# Antibody variants against the KH-like domain of Der

The target is the KH-like domain of the GTPase Der from Hahella chejuensis: AKWSTNQLTTLLEDAVSQHQPPMVNGRRIKLRYAHQGGSNPPLIIVHGNQTDALPNSYKRYLENTFRKVLKVVGTPIRFEFRSGE

The starting antibody Fv: VH: QVQLVQSGAEVKKPGASVKVSCKAFGYTFDFYTIHWVRQAPGQGLEWVGWILPVLGLTRYAQKFQGRVTMTRDTSISTAYMELSRLRSDDTAVYYCARGLGERSTTILGYWGQGTMVTVSS VL: DIQMTQSPSSVSASVGDRVTIACQASQSIPDDLNWYQQRPGKAPQLLIYKASTLQSGVPSRFSGSGSGTDFTLTINSLQPEDFATYYCQQSYFSPITFGGGTKLEIK

Predicted structure:
Amino acid sequence: AKWSTNQLTTLLEDAVSQHQPPMVNGRRIKLRYAHQGGSNPPLIIVHGNQTDALPNSYKRYLENTFRKVLKVVGTPIRFEFRSGE
Amino acid sequence: QVQLVQSGAEVKKPGASVKVSCKAFGYTFDFYTIHWVRQAPGQGLEWVGWILPVLGLTRYAQKFQGRVTMTRDTSISTAYMELSRLRSDDTAVYYCARGLGERSTTILGYWGQGTMVTVSS
Amino acid sequence: DIQMTQSPSSVSASVGDRVTIACQASQSIPDDLNWYQQRPGKAPQLLIYKASTLQSGVPSRFSGSGSGTDFTLTINSLQPEDFATYYCQQSYFSPITFGGGTKLEIK
């Protein structure tokens, strides 16, 4: 499957609006955009600040949300979370 | 060159519905979110919602929940916004807009020309 | 929802003047603040995004500054085509929200 950066970023923003990431060290983690990094299996890469600090439970929330919305049956999707400005 | 072309002005009575179209040119329509923003005469800009055409996924401002429906027809690169149970305070110019770039979904870089919807008795 | 407060609501100025328009967010929005120009009878047009980056084709007499909650749009040496209404808009929180606008009129 091929997904556009705008599509994935829209989904990321929507997921965050429904359930915000926790605050870490008094600062809100901002997830900025997402894009596809590969296929077979598909790889979704999420960029933001302080992504190292995201709890695994929040990463799982995002992964589950993407899988549900993208309606990908039987295809594994890998996720990576990267920090950078 | 990205261009959004909207349907013509509409005059409606209270209680009716209106459906505004927004045809996209110059990019792959399916993959870019379309926002709808309205502006009452002499007033500011108010976000109505967005649609992601490839999935048909929508989100609406709480104020419009239950009265607005956003759809699309990907075969003709056209987004639609339908607003039902119209009232006089729905009189406004309705704009469609697209994000500036692939990563910029909420920086509204491209706008349609607007569609005036007038609701009067 | 995040409130965006613009001031002044209107300003009268002459060609050649320098004008400053302020925008304040009800919560911190780092640099996720955009500015739009709307000429009478026309759709809004993006001028500045991310507080200070000029959109392609926007003259260098326009500049933006600020971060957090306080932002400024500055127009140096006003031209006749600059008389319009200006809106700020935050893109850090959902839903996106706009300021109430600042109408710039010819004196």

The site centres on a target helix that includes Asn6, Thr10, Glu13 and Asp14, with Lys30 on a loop and Tyr33 on a strand. Numbering is sequential along each chain.

All structures and outcomes here come from computational predictions, not measurements. Each trial mutates the template, the best design so far, and is compared with it.

## Trial 1

Problem: Is predicted binding better after heavy-chain p.Phe31Asp and p.Glu102Pro, or not?

Solution: No, it's worse. In CDR-H1, residue 31 leaves target Ser4 for a backbone hydrogen bond to Asn6. In CDR-H3, Pro102 packs against target Asn6 but loses its hydrogen bonds there, as do heavy-chain Thr33 and Gly101. Proline lacks a backbone NH and may disrupt this network, though neither mutation is tested alone.

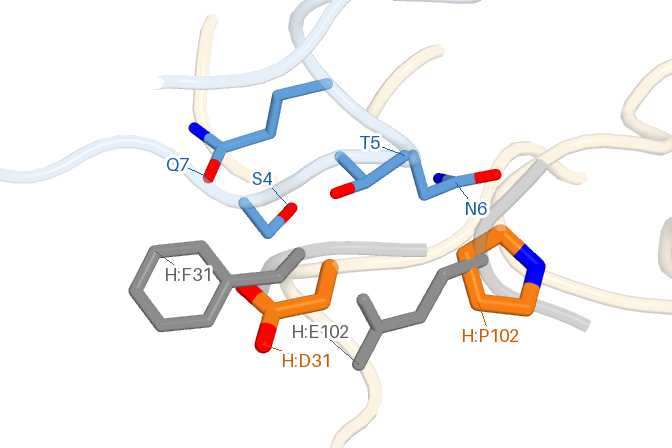
Heavy-chain p.Glu102Pro and p.Phe31Asp beside target Ser4 to Gln7, with old side chains gray, new ones orange and target residues blue. These views use one predicted model apiece and draw its polar contacts as dashes; only those that persist from model to model count as bonds in the text.

## Trial 2

Problem: With heavy-chain p.Thr33Ile and p.Leu52Ile plus light-chain p.Tyr92Phe, is modelled binding tighter or looser?

Solution: Neither; predicted affinity roughly matches the template's. Heavy-chain Ile33, lacking a hydroxyl, trades a hydrogen bond to target Thr10 for packing. Ile52 in CDR-H2 extends from target Gln7 to Thr10 and Leu11. Phe92 in CDR-L3 keeps tyrosine's contacts with target Lys30, suggesting that its hydroxyl is dispensable.

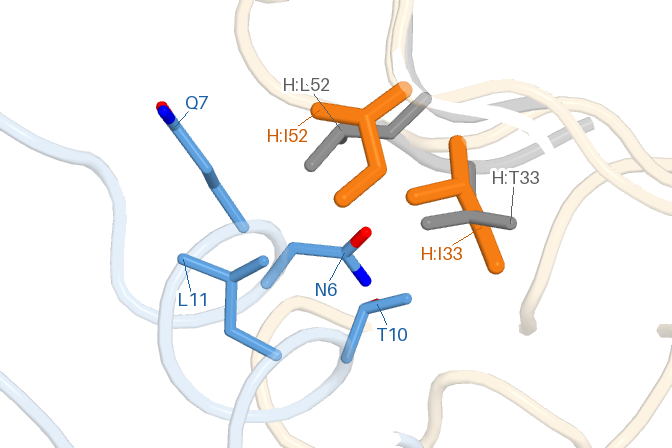
Heavy-chain p.Leu52Ile and p.Thr33Ile with target Asn6, Gln7, Thr10 and Leu11.

## Trial 3

Problem: Would heavy-chain p.Trp50Gln and p.Glu102Asp help or hurt the predicted interaction?

Solution: Hurt, badly. Trp50 in CDR-H2 lies against target Thr10 and Asp14, whereas glutamine only grazes Thr10. Heavy-chain Asp102 retains the backbone-to-backbone bond with target Asn6 but loses another hydrogen bond to it. Removing the broad aromatic surface is a plausible cause, though not an isolated one.

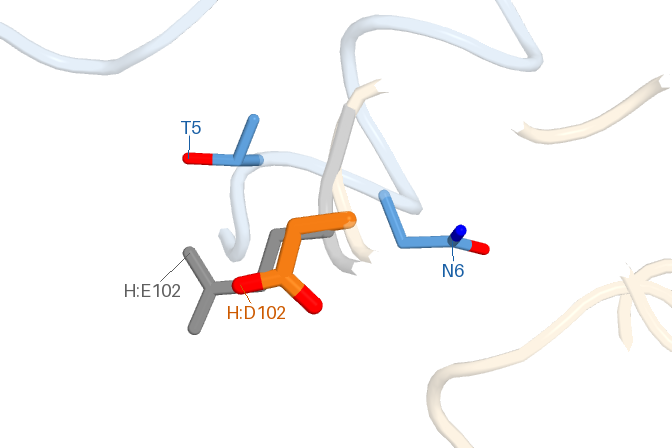
Heavy-chain p.Glu102Asp with target Thr5 and Asn6.

## Trial 4

Problem: Does heavy-chain p.Leu52Val with light-chain p.Tyr92Trp improve predicted binding, or is it a liability?

Solution: It improves predicted binding greatly, and both mutations enter the template. Heavy-chain Val52 touches target Thr10 as well as Gln7. The larger ring of light-chain Trp92 reaches target Arg28 while holding Lys30. Heavy-chain Thr33 also gains a hydrogen bond to target Asn6, and heavy-chain Leu57 meets target Leu11. Either mutation, or both, may improve the fit.

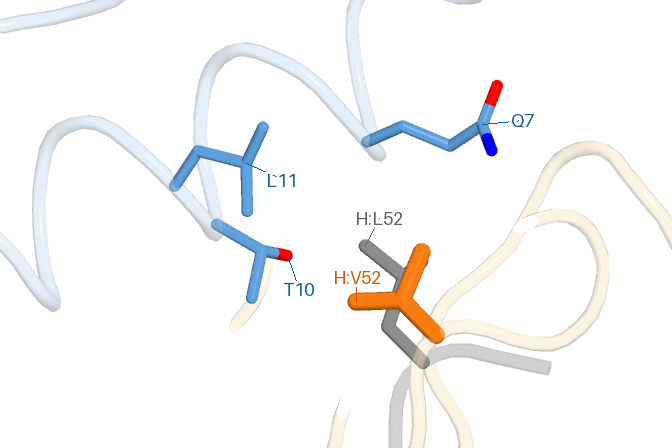
Heavy-chain p.Leu52Val with target Gln7, Thr10 and Leu11.

## Trial 5

Problem: For heavy-chain p.Val52Ile and p.Glu102Asp, in which direction does computed binding move?

Solution: In neither, appreciably. Both positions keep their contacts. Residue 102 bonds to target Asn6 through its backbone, which may explain why a shorter side chain serves. This points suspicion toward p.Trp50Gln in trial 3, although the template differs.

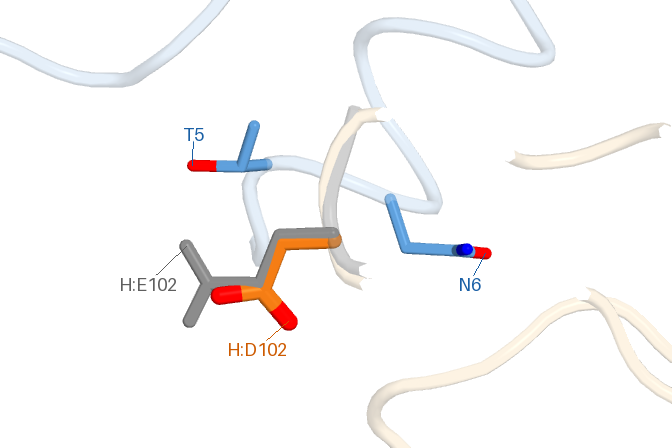
Heavy-chain p.Glu102Asp beside target Thr5 and Asn6.

## Trial 6

Problem: Is predicted binding better after heavy-chain p.Thr33Ile and p.Thr106Lys plus light-chain p.Phe93Thr, or not?

Solution: No, it's worse. Lys106 in CDR-H3 gains a salt bridge to target Glu13, but heavy-chain Ile33 loses threonine's side-chain hydrogen bonds to target Asn6 and Thr10. In CDR-L3, Phe93 covers target Val16, Ser17 and Gln20, while threonine merely brushes Gln20. Together, the losses may outweigh the new charge pairing.

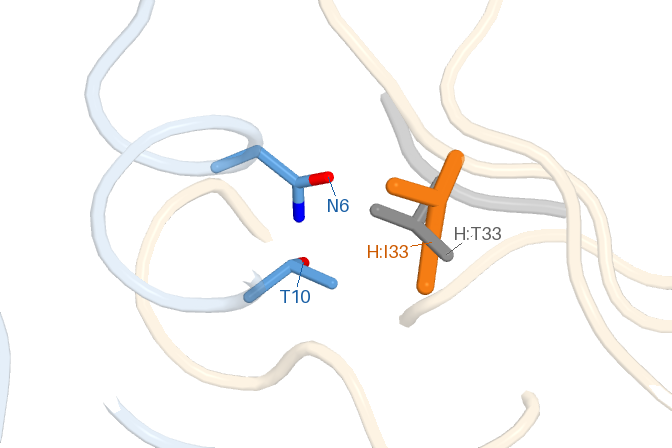
Heavy-chain p.Thr33Ile with target Asn6 and Thr10.

## Trial 7

Problem: With heavy-chain p.Thr33Asn and light-chain p.Phe93Leu, is modelled binding tighter or looser than the template's?

Solution: Looser. Heavy-chain Asn33 still bonds to target Thr10 but keeps only the backbone bond to Asn6. Light-chain Leu93 retains target Gln20 and gives up Val16 and Ser17. Similar chemistry in a different shape apparently falls short at one or both positions.

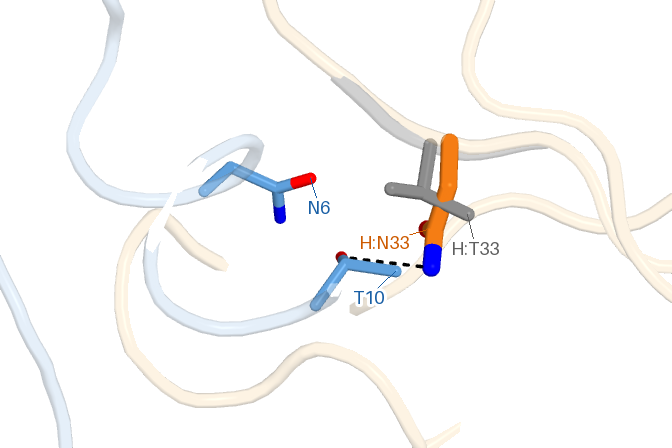
Heavy-chain p.Thr33Asn with target Asn6 and Thr10.

## Trial 8

Problem: Would heavy-chain p.Phe31Asp and light-chain p.Phe93Thr help or hurt the predicted interaction?

Solution: Neither, really. Heavy-chain Asp31 preserves the backbone bond and packing with target Ser4. Light-chain Thr93 loses most of the ring's contact, while light-chain Asp31 gains a salt bridge to target Lys30, perhaps compensating. Losing that ring is therefore not always costly, and may not alone explain trials 6 and 7.

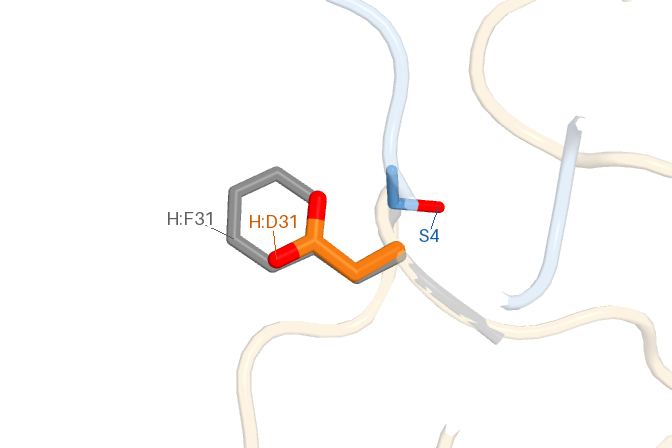
Heavy-chain p.Phe31Asp with target Ser4.

## Trial 9

Problem: Does heavy-chain p.Thr106Arg with light-chain p.Trp92Phe improve predicted binding, or is it a liability?

Solution: It improves predicted binding slightly, and both mutations enter the template. Heavy-chain Thr106 hardly reaches target Glu13; the long, positive arginine rests against it and forms a salt bridge. Light-chain Phe92 still touches target Lys30 but loses the backbone bond there and the contact with Arg28. The gain may narrowly exceed the loss.

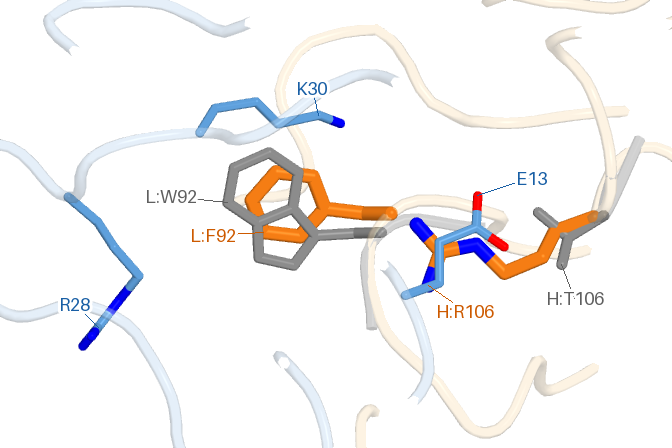
Light-chain p.Trp92Phe and heavy-chain p.Thr106Arg with target Glu13, Arg28 and Lys30.

## Trial 10

Problem: For heavy-chain p.Phe31Leu and p.Thr33Val, in which direction does computed binding move?

Solution: It stays about level. Heavy-chain Leu31 keeps the contacts with target Ser4. Heavy-chain Val33 loses the hydroxyl's hydrogen bonds but retains the backbone bond to target Asn6 and packing against Thr10. Valine resembles threonine in shape, which may matter more here than polarity.

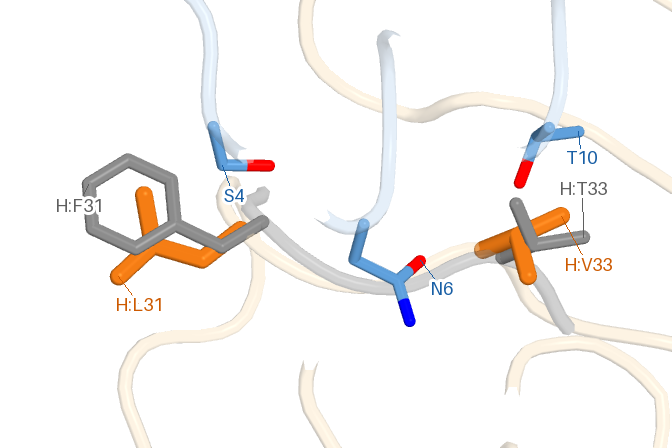
Heavy-chain p.Thr33Val and p.Phe31Leu with target Ser4, Asn6 and Thr10.

## Trial 11

Problem: Is predicted binding better after heavy-chain p.Thr33His and p.Gly101Tyr, or not?

Solution: No, it's far worse. In the template, both small residues hydrogen-bond to target Asn6. Bulky rings could crowd this region, but the variant cannot be placed reliably on the target, so its contacts offer no explanation.

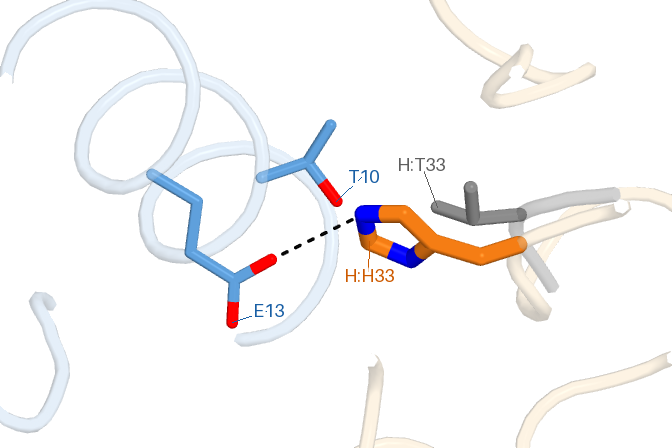
Heavy-chain p.Thr33His near target Thr10 and Glu13, with the old binder overlaid on the new pose.

## Trial 12

Problem: With heavy-chain p.Val52Asn and p.Thr105Glu, is modelled binding tighter or looser than the template's?

Solution: Much looser. Thr105 in CDR-H3 sits against target Asn6 and Thr9 and hydrogen-bonds to Glu13, which a glutamate might repel. Heavy-chain Asn52 puts a polar amide where valine provides packing. Both explanations are tentative because the variant's modelled placement is uncertain.

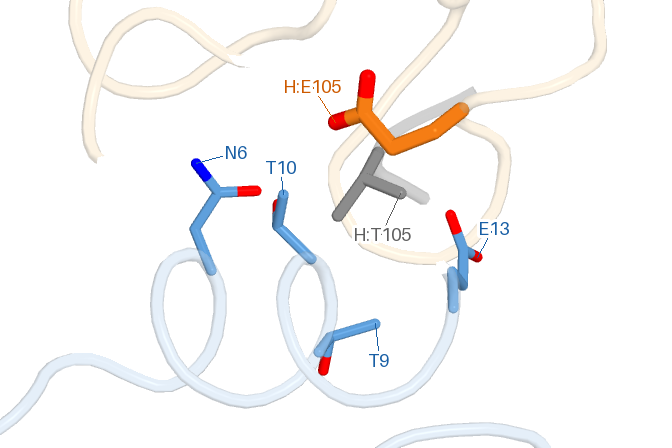
Heavy-chain p.Thr105Glu with target Asn6, Thr9, Thr10 and Glu13.

## Trial 13

Problem: Would heavy-chain p.Arg103Trp and p.Arg106Lys help or hurt the predicted interaction?

Solution: Hurt, severely. Trp103 in CDR-H3 touches target Thr5 and Tyr33 but loses arginine's hydrogen bond to the latter. Heavy-chain Lys106, though still positive, loses the salt bridge to target Glu13. Light-chain Phe93 also leaves target Val16, Ser17 and Gln20, suggesting a wider shift in the interface.

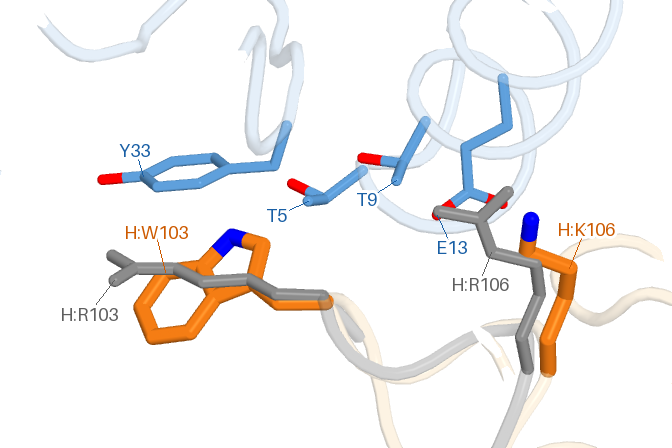
Heavy-chain p.Arg103Trp and p.Arg106Lys with target Thr5, Thr9, Glu13 and Tyr33.

## Trial 14

Problem: Do heavy-chain p.Val52Ile and p.Leu57Tyr plus light-chain p.Pro30Asp improve predicted binding, or are they a liability?

Solution: They improve predicted binding slightly, and all enter the template. Heavy-chain Ile52 adds contact with target Leu11. Tyr57 in CDR-H2 keeps leucine's packing against target Leu11 and Val69 and adds a hydrogen bond to Asp14. In CDR-L1, Asp30 forms a salt bridge with target Lys30, where proline makes no steady contact. Light-chain Lys50 also approaches that lysine, and repulsion may limit the gain.

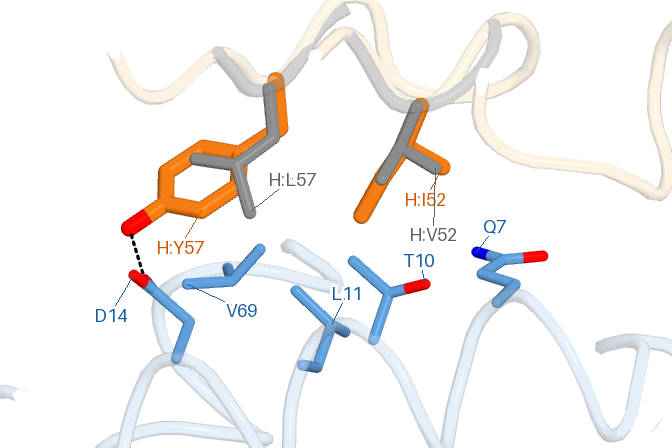
Heavy-chain p.Val52Ile and p.Leu57Tyr with target Gln7, Thr10, Leu11, Asp14 and Val69.

## What this target wants

The best design overall comes from trial 14: VH: QVQLVQSGAEVKKPGASVKVSCKAFGYTFDFYTIHWVRQAPGQGLEWVGWIIPVLGYTRYAQKFQGRVTMTRDTSISTAYMELSRLRSDDTAVYYCARGLGERSTRILGYWGQGTMVTVSS VL: DIQMTQSPSSVSASVGDRVTIACQASQSIDDDLNWYQQRPGKAPQLLIYKASTLQSGVPSRFSGSGSGTDFTLTINSLQPEDFATYYCQQSFFSPITFGGGTKLEIK

It carries heavy-chain p.Leu52Ile, p.Leu57Tyr and p.Thr106Arg with light-chain p.Pro30Asp and p.Tyr92Phe. Its interface is confidently modelled, and its predicted binding is far better than the starting design's.

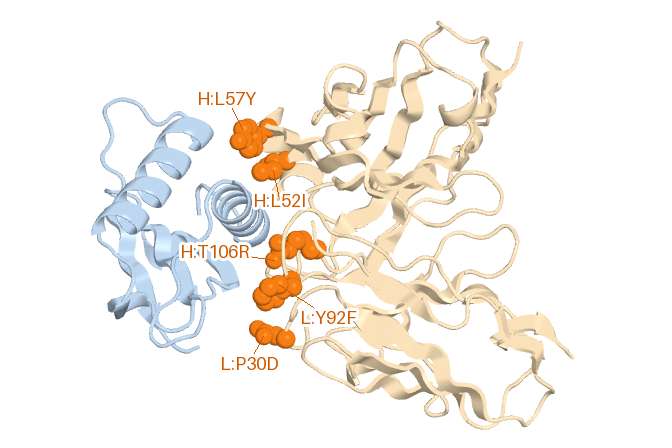
The final complex, with the target pale blue, the binder pale orange and side chains that differ from the start as orange spheres.

Because the mutations come in groups, preferences at single positions are inferences. Around target Asn6 and Thr10, the predictions favor backbone hydrogen bonds at heavy-chain 33, 101 and 102, with compact threonine or valine at 33. Along the helix, they favor heavy-chain Trp50, a branched hydrophobic residue at 52 and tyrosine at 57. Heavy-chain 31 is more permissive.

They also favor polar partners: heavy-chain Thr105 and Arg106 for target Glu13, heavy-chain Arg103 for target Tyr33, and acidic light-chain 30 for target Lys30, alongside an aromatic light-chain 92. Light-chain Phe93 supplies packing, though it is not always needed.

The predictions disfavor combinations that put proline at heavy-chain 102, rings at 33 and 101, or a polar 52 with an acidic 105, as well as those that remove heavy-chain Trp50 or replace Arg103 and Arg106 together.